Mutating a minibinder against a YtkA-like protein

The target is a YtkA-like protein from Cohnella.

Target sequence: MKKISILFICCFFFYSCGHKAAHNTEEASDFHFMVGVNKRVLQEGEEAIFQGSLEYRGKREIQFDLVPSMWIVVTKQGDAPTAKYKTFEFDPANESMNPGDVYSNEVKELHLEKGKYSVSANLSIFSARNSQYALNAGPIDFEVK

Starting binder sequence: SIEELVEQLMNAPTKEGKKEATEKIKEEAKGLSPEEKKELLDDILLRLAGRYDRKNEMTEEEKEKILEAARKVVANNDQYKPLLDIVNQ

Here is the predicted structure of the unmutated complex.
Amino acid sequence: MKKISILFICCFFFYSCGHKAAHNTEEASDFHFMVGVNKRVLQEGEEAIFQGSLEYRGKREIQFDLVPSMWIVVTKQGDAPTAKYKTFEFDPANESMNPGDVYSNEVKELHLEKGKYSVSANLSIFSARNSQYALNAGPIDFEVK
Amino acid sequence: SIEELVEQLMNAPTKEGKKEATEKIKEEAKGLSPEEKKELLDDILLRLAGRYDRKNEMTEEEKEKILEAARKVVANNDQYKPLLDIVNQ
């Protein structure tokens, strides 16, 4: 009866966590691109964790003609600009993805001021198998109290 | 400035925001010389392709291969397609 126990634990974990992680996705053809933040409401001094990921869900290995890279953008709402975070997921030497491959990265930030923010992830434009892609994920609103 | 608009383009969180930035760049580029227009478009294409930081590490052949691939992607995505008009206006 492990299924019942696992489901029960998972439900309690998600239900009792208070501030939920949030994510947003964009899909094109066989690609699934996502951005996430660990909590929609953080306390000052609490670590913000941003995640971007690209999943390939095709049936066979795909070769890139133009290899994607990824960056995460954090914007503080209000008068002042915020720090911009850039992440780079693909090494140029990795020019393909197999079915089910996921390329992801995390950005951790400890020094966000109190305020309201948004986070998004961007891919560089890319191409594979005669298809051209320009994907974005987000924005997700979050707050530091 | 055009530099601020390019930053806006790169960091806009939605396709609609990217299209707005693209149209503004196209309008601001009207005052540039033909050489400046080509340089601007090539720089934007390298940024969109994630290769701008390494442009001085590439041969001209490698750079042109990337630019040709980037032009195809830009031509097939409405939020970016007006960038190609920069050099023809």
């Amino acid at each position: 009866m492990k299924k019942i126990s696992i489901l029960f634990i998972c439900c309690f974990f998600f239900y009792s966590c208070g501030h939920k992680a949030a994510h947003n996705t964009e899909e094109a053809s066989d690609f699934h691109f996502m951005v996430g933040v660990n909590k929609r409401v953080l306390q000052e001094g609490e670590e913000a964790i941003f995640q971007g990921s690209l999943e390939y869900r095709g049936k066979r290995e795909i070769q890139f003609d133009l290899v994607p890279s990824m960056w995460i953008v954090v914007t503080k709402q209000g008068d002042a600009p915020t720090a911009k975070y850039k992440t780079f997921e693909f090494d140029p030497a990795n020019e393909s993805m197999n079915p089910g491959d996921v390329y992801s990265n995390e950005v951790k930030e400890l020094h966000l001021e109190k305020g309201k923010y948004s986070v998004s992830a961007n891919l560089s434009i890319f191409s594979a198998r005669n298809s051209q892609y320009a994907l974005n994920a987000g924005p997700i609103d979050f707050e530091v109290k | 400035s055009i530099e601020e608009l390019v930053e806006q383009l790169m960091n806009a969180p939605t396709k609609e925001g990217k299209k707005e930035a693209t149209e503004k760049i196209k309008e601001e580029a009207k005052g540039l010389s033909p050489e400046e227009k080509k340089e601007l478009l090539d720089d934007i294409l390298l940024r969109l392709a994630g290769r701008y930081d390494r442009k001085n590490e590439m041969t001209e052949e490698e750079k042109e291969k990337i630019l040709e691939a980037a032009r195809k992607v830009v031509a097939n995505n409405d939020q970016y397609k007006p960038l190609l008009d920069i050099v023809n206006q």

Every structure and every effect on binding described here is a computational prediction, not a measurement.

What happens when the binder takes Leu48→Tyr and Ala49→Ile, both in helix 3? Leu48 rests against target Ile125, with a hydrogen bond joining their backbones, and Ala49 touches target Leu66. The result is a large predicted loss, so the starting design remains the current lead. The mutant cannot be placed reliably on the target. Larger side chains may crowd a spot where the backbones come close, though either mutation could be responsible.

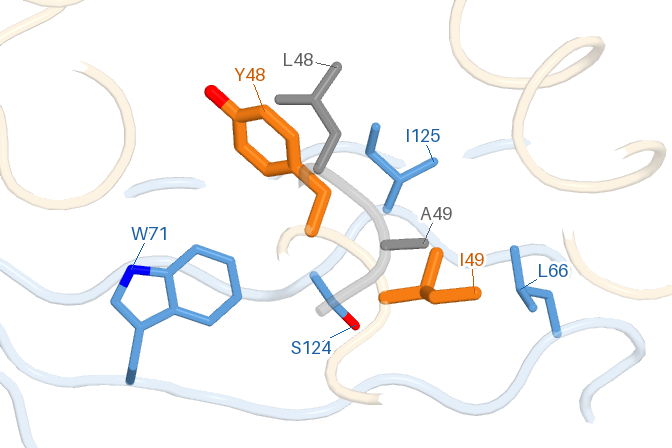
Binder Leu48→Tyr and Ala49→Ile, with old side chains in gray, new ones in orange, and target Leu66, Trp71, Ser124 and Ile125 in blue. Here and below, any dashes link polar atoms that lie close in one sampled model; the discussion ignores those that don't recur across predictions.

Does Asp53→Glu, in a binder loop, make a difference? Asp53 has no consistent partner on the target. Predicted binding is essentially unchanged, and the mutation is not kept. The longer glutamate just grazes target Glu89, and a second negative group is unlikely to offer it any attraction.

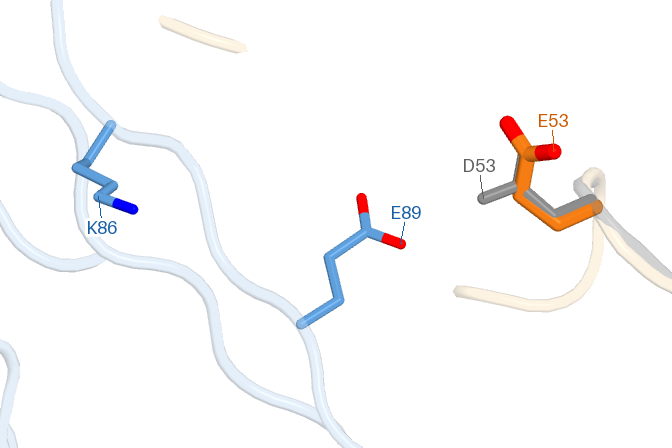
Binder Asp53→Glu with target Lys86 and Glu89.

How does the binder respond to Ala49→Tyr in helix 3 with Val73→Trp in helix 4? Ala49 lies against target Leu66, and the binder's Val73 against target Ile125 and Gln132. The predicted effect is strongly negative, and both mutations are dropped. No dependable bound arrangement emerges. One or both aromatic side chains may be too big for the space between these helices and the target.

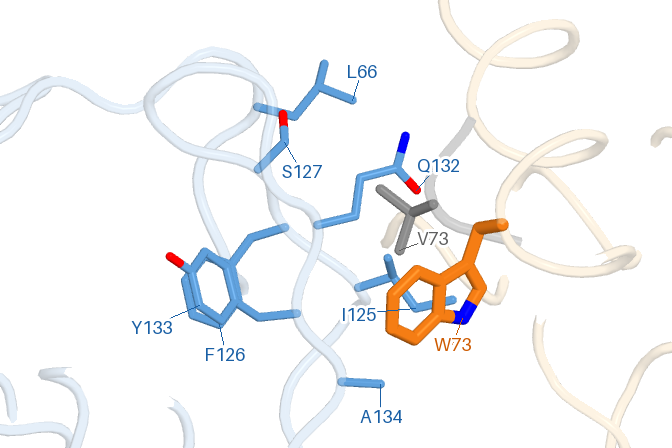
Binder Val73→Trp with target residues including Leu66, Ile125 and Gln132.

What does Asn77→Phe do in the loop after the binder's helix 4? Asn77 touches target Ala134. This mutant gives a predicted gain and becomes the current lead. Phe77 keeps the Ala134 contact and extends along the same target strand to Gln132 and Tyr133. A broad, nonpolar ring probably covers this surface more fully than a small polar amide can.

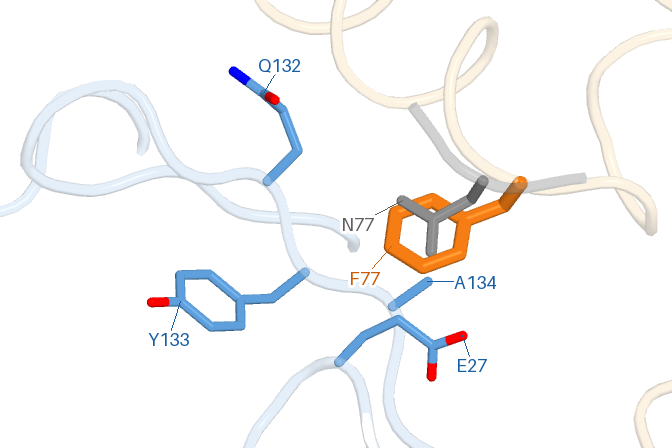
Binder Asn77→Phe with target Glu27, Gln132, Tyr133 and Ala134.

With Phe77 in place, what comes of Lys15→Tyr in helix 2 and Tyr80→Arg in a loop? In the current lead, binder Lys15 makes no persistent contact, while Tyr80 leans on target Ile125 and Ala134. A large predicted loss follows, and neither mutation is kept. Tyr15 finds no regular partner, and Arg80 only brushes target Ala134 and Asn136. Trading a ring for a charge beside nonpolar residues is a plausible cause, but the change at position 15 may contribute too.

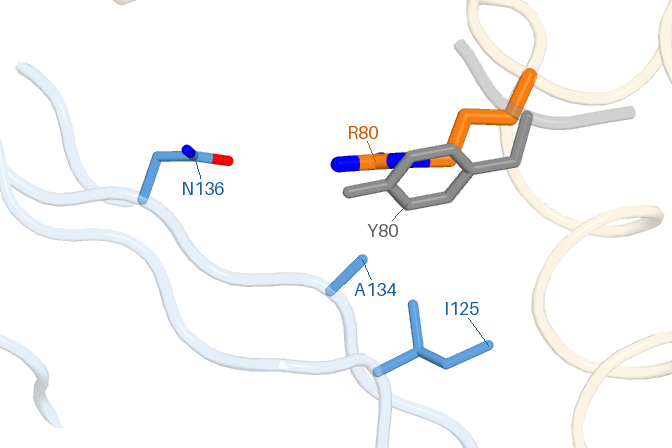
Binder Tyr80→Arg with target Ile125, Ala134 and Asn136.

How do Ala49→Ile and Phe77→Trp fare together? The binder's Ala49 meets target Leu66 from helix 3, and its loop residue Phe77 covers target Gln132, Tyr133 and Ala134. The predicted effect is sharply negative, so the current lead stands. The mutant's position is too uncertain to assign contacts. Every mutant so far that enlarges Ala49 has fared badly, which suggests limited room there, although each carries a second mutation.

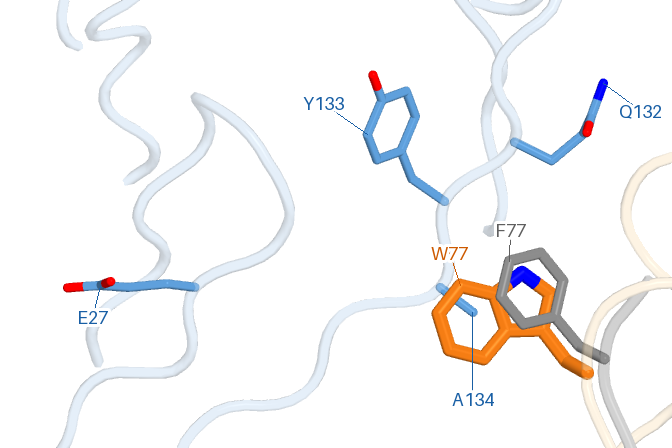
Binder Phe77→Trp with target Glu27, Gln132, Tyr133 and Ala134.

What if Leu48→Lys in helix 3 is paired with Ala70→Leu in helix 4? Binder Leu48 has its packing and backbone hydrogen bond with target Ile125, and Ala70 lightly touches target Leu66 and Ile125. The pair brings a large predicted loss and is discarded. There is no trustworthy model of this complex. Lysine may bury a charge against nonpolar Ile125, leucine may overfill the space at position 70, or both.

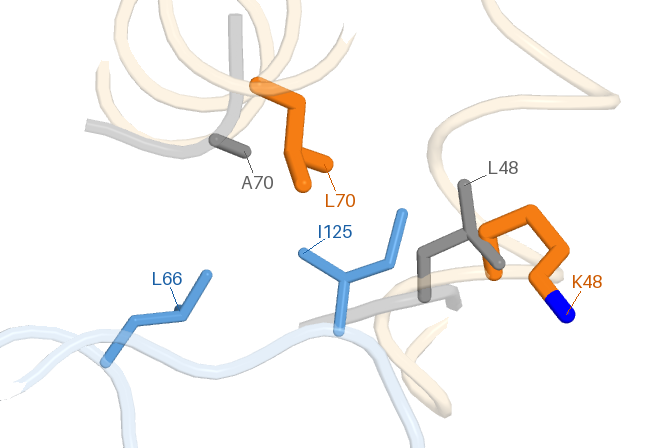
Binder Leu48→Lys and Ala70→Leu with target Leu66 and Ile125.

What follows from Asn11→Asp in helix 1 and Ala69→Leu in helix 4? In the current lead, binder Asn11 touches the target's Val73, and Ala69 touches target Leu66. The predicted effect is positive, and both mutations join Phe77 in the current lead. Asp11 keeps the Val73 contact, hydrogen-bonds to target Trp71 and forms a salt bridge with target Lys84. Leu69 reaches target Asp65 as well as Leu66. Either charge pairing or wider packing could explain the gain, and this mutant cannot separate them.

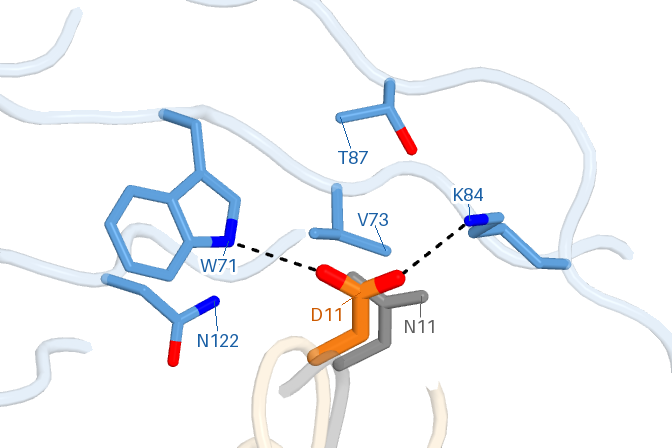
Binder Asn11→Asp with target residues including Trp71, Val73 and Lys84.

Does the binder loop mutation Gln79→Glu matter? Gln79 makes only glancing contact with target Ala134. Predicted binding stays level, and the current lead keeps its glutamine. Glu79 touches Ala134 just as lightly, so its charge probably sits too far out to count. Elsewhere, binder Lys15 gains a hydrogen bond to the backbone of Ala134, without evident benefit.

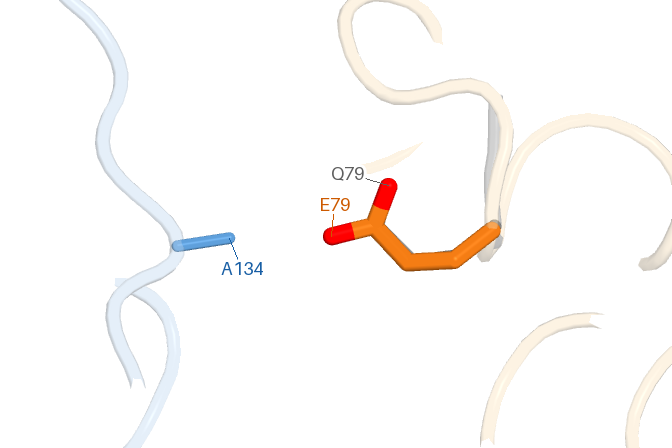
Binder Gln79→Glu with target Ala134.

What about reversing a charge on the binder's helix 4 with Lys72→Glu? Lys72 only skims target Gln132. The predicted effect is neutral, and the mutation is left behind. Glu72 skims the same residue. Indifference to the sign of the charge suggests a position that mostly faces solvent.

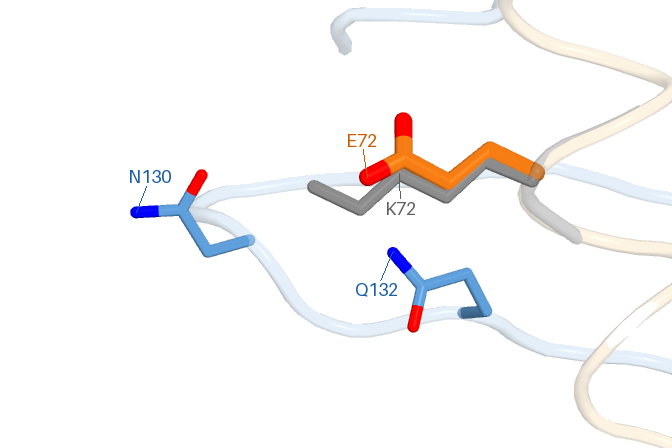
Binder Lys72→Glu with target Asn130 and Gln132.

How does Val73→Ala, on the same helix, affect the binder? Its Val73 sits against target Ile125 and Gln132. There is no clear predicted gain or loss, so valine stays. Ala73 still reaches both residues, and binder Asn76 picks up a hydrogen bond to Gln132. The helix seems close enough for a methyl group to serve, and the new bond may offset any packing given up.

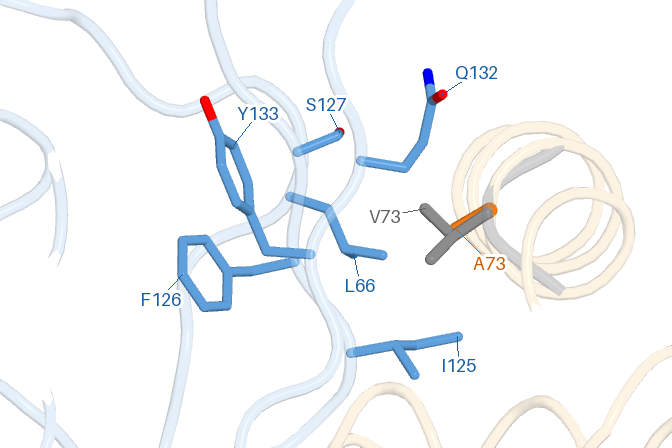
Binder Val73→Ala with target residues including Ile125 and Gln132.

What is the effect of Ala70→Asp in helix 4 with Phe77→Tyr in the following loop? Binder Ala70 grazes target Leu66 and Ile125, while Phe77 lies along target Gln132, Tyr133 and Ala134. The predicted loss is large, and the current lead is retained. This mutant settles into no convincing position. A carboxylate beside nonpolar side chains would be costly to strip of water, making Asp70 a reasonable suspect, but the tyrosine hydroxyl cannot be cleared.

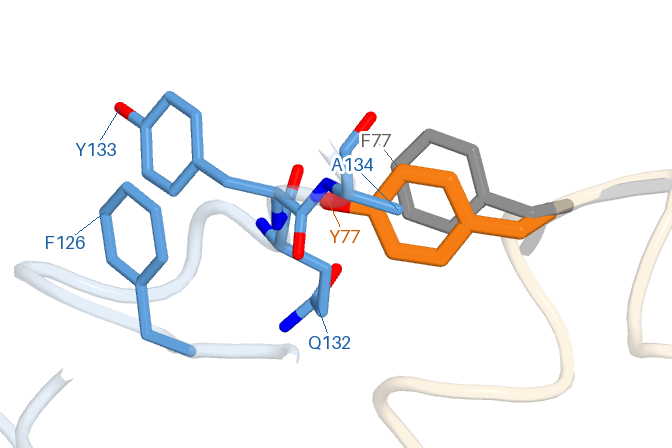
Binder Phe77→Tyr, overlaid on the earlier design's pose, with target Phe126, Gln132, Tyr133 and Ala134.

What happens when Asp11→Asn in helix 1 accompanies Gln79→Glu in the loop? Binder Asp11 engages target Trp71, Val73 and Lys84, and Gln79 brushes target Ala134. Predicted binding is about the same, and neither mutation is adopted. Asn11 keeps only the Val73 contact, Glu79 still brushes Ala134, and binder Lys18 loses its hydrogen bond to target Asn122. Since Gln79→Glu is neutral alone, the polar contacts of Asp11 appear dispensable. That points indirectly to Leu69 as the source of the earlier gain.

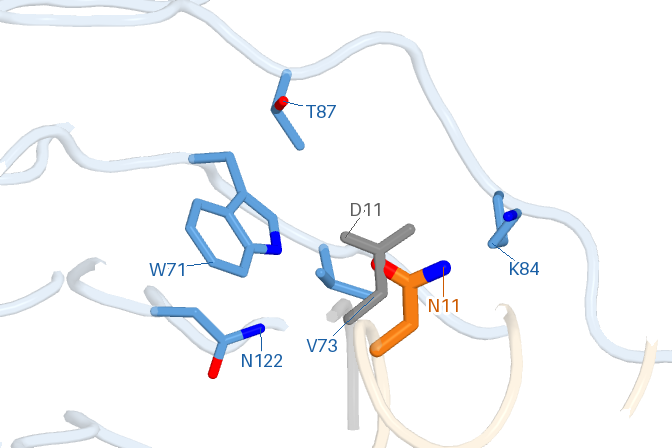
Binder Asp11→Asn with target residues including Trp71, Val73 and Lys84.

Does Lys37→Arg in the binder's helix 3 change anything? Lys37 has no lasting contact with the target. The predicted effect is negligible, and lysine is retained. Arg37 also lacks a partner, and keeping the same charge away from the interface probably disturbs little. The hydrogen bond from binder Lys18 to target Asn122 disappears again, for no reason the contacts reveal.

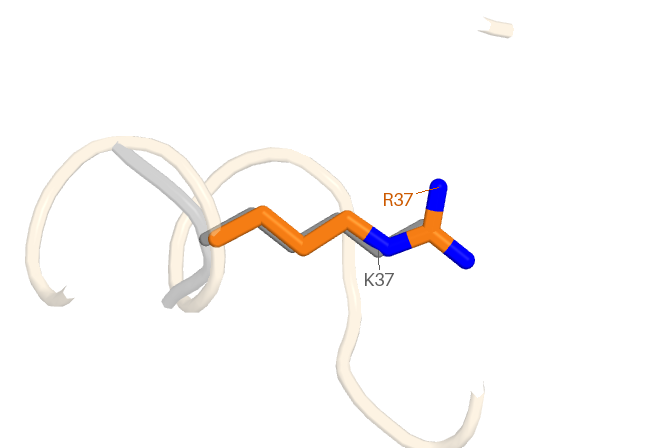
Binder Lys37→Arg, with no target residue near enough to draw.

How does a mutant with Leu69→Ile in helix 4 and Phe77→Asn in the loop compare? Binder Leu69 contacts target Asp65 and Leu66, and Phe77 spans target Gln132 to Ala134. It shows a predicted loss and is set aside. Ile69 keeps the same partners and binder Ile66 now presses on target Leu66, but Asn77 reaches only Ala134. Losing the ring is the likelier cause, since Asn77→Phe alone gives a predicted gain, though isoleucine may play a part.

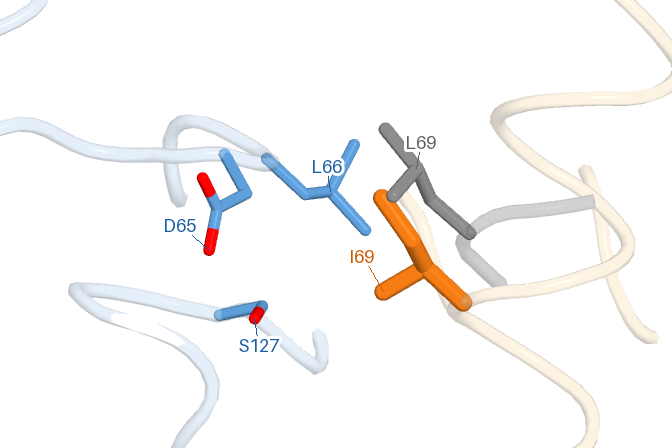
Binder Leu69→Ile with target Asp65, Leu66 and Ser127.

What does Ile66→Met do in helix 4? The binder's Ile66 is only just in contact with the target's Leu66. Predicted binding holds steady, and the mutation is not carried forward. Met66 packs more fully against Leu66, while binder Lys18 loses its hydrogen bond to target Asn122. The added packing may be too modest to repay the cost of holding a flexible side chain still.

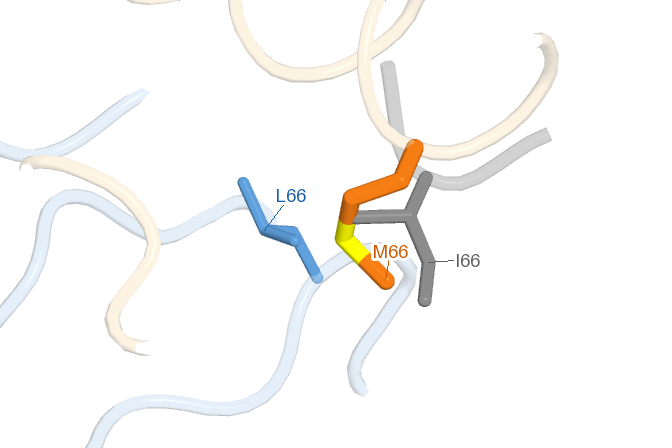
Binder Ile66→Met with target Leu66.

The best design overall carries Asn11→Asp, Ala69→Leu and Asn77→Phe. It shows a large predicted gain over the start, and its interface is modelled with confidence.

Final binder sequence: SIEELVEQLMDAPTKEGKKEATEKIKEEAKGLSPEEKKELLDDILLRLAGRYDRKNEMTEEEKEKILELARKVVANFDQYKPLLDIVNQ

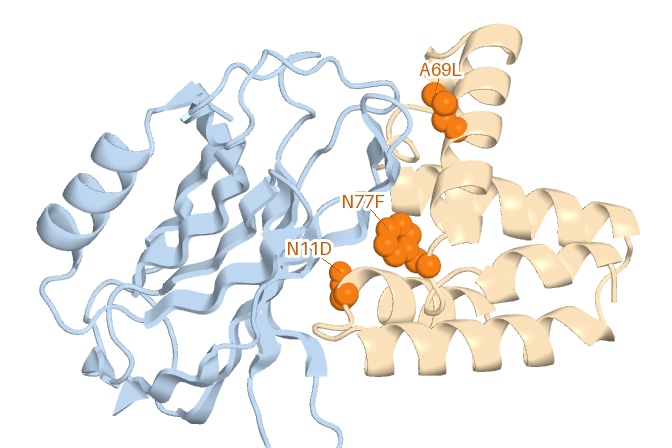
The whole final complex, with the target in pale blue, the binder in pale orange, and the side chains from Asn11→Asp, Ala69→Leu and Asn77→Phe as orange spheres.

The predictions favor a binder that covers target Leu66, Ile125 and the strand from Gln132 to Ala134 with well-fitted, largely nonpolar side chains. Phenylalanine at binder position 77 has the most direct support, while the case for leucine at 69 is indirect. The best design also keeps Leu48, with its backbone hydrogen bond to target Ile125, an aromatic Tyr80, and small alanines at 49 and 70. Either valine or alanine serves at binder position 73.

Beyond this patch, binder Met10 rests on target Trp71 and binder Pro13 on target Pro139. Binder Glu7 and Asp11 pair with target Lys84, and binder Lys15 with target Glu26, although asparagine appears to do about as well at 11. The mutations tried at binder positions 37, 53, 66, 72 and 79 offer no predicted advantage.

The predictions disfavor mutants that add bulk at binder positions 48, 49, 70 or 73, put a charge at 48, 70 or 80, or replace Phe77 with tryptophan or tyrosine. All of these warnings come from paired mutations, so they mark risky choices without fixing the blame on any single one.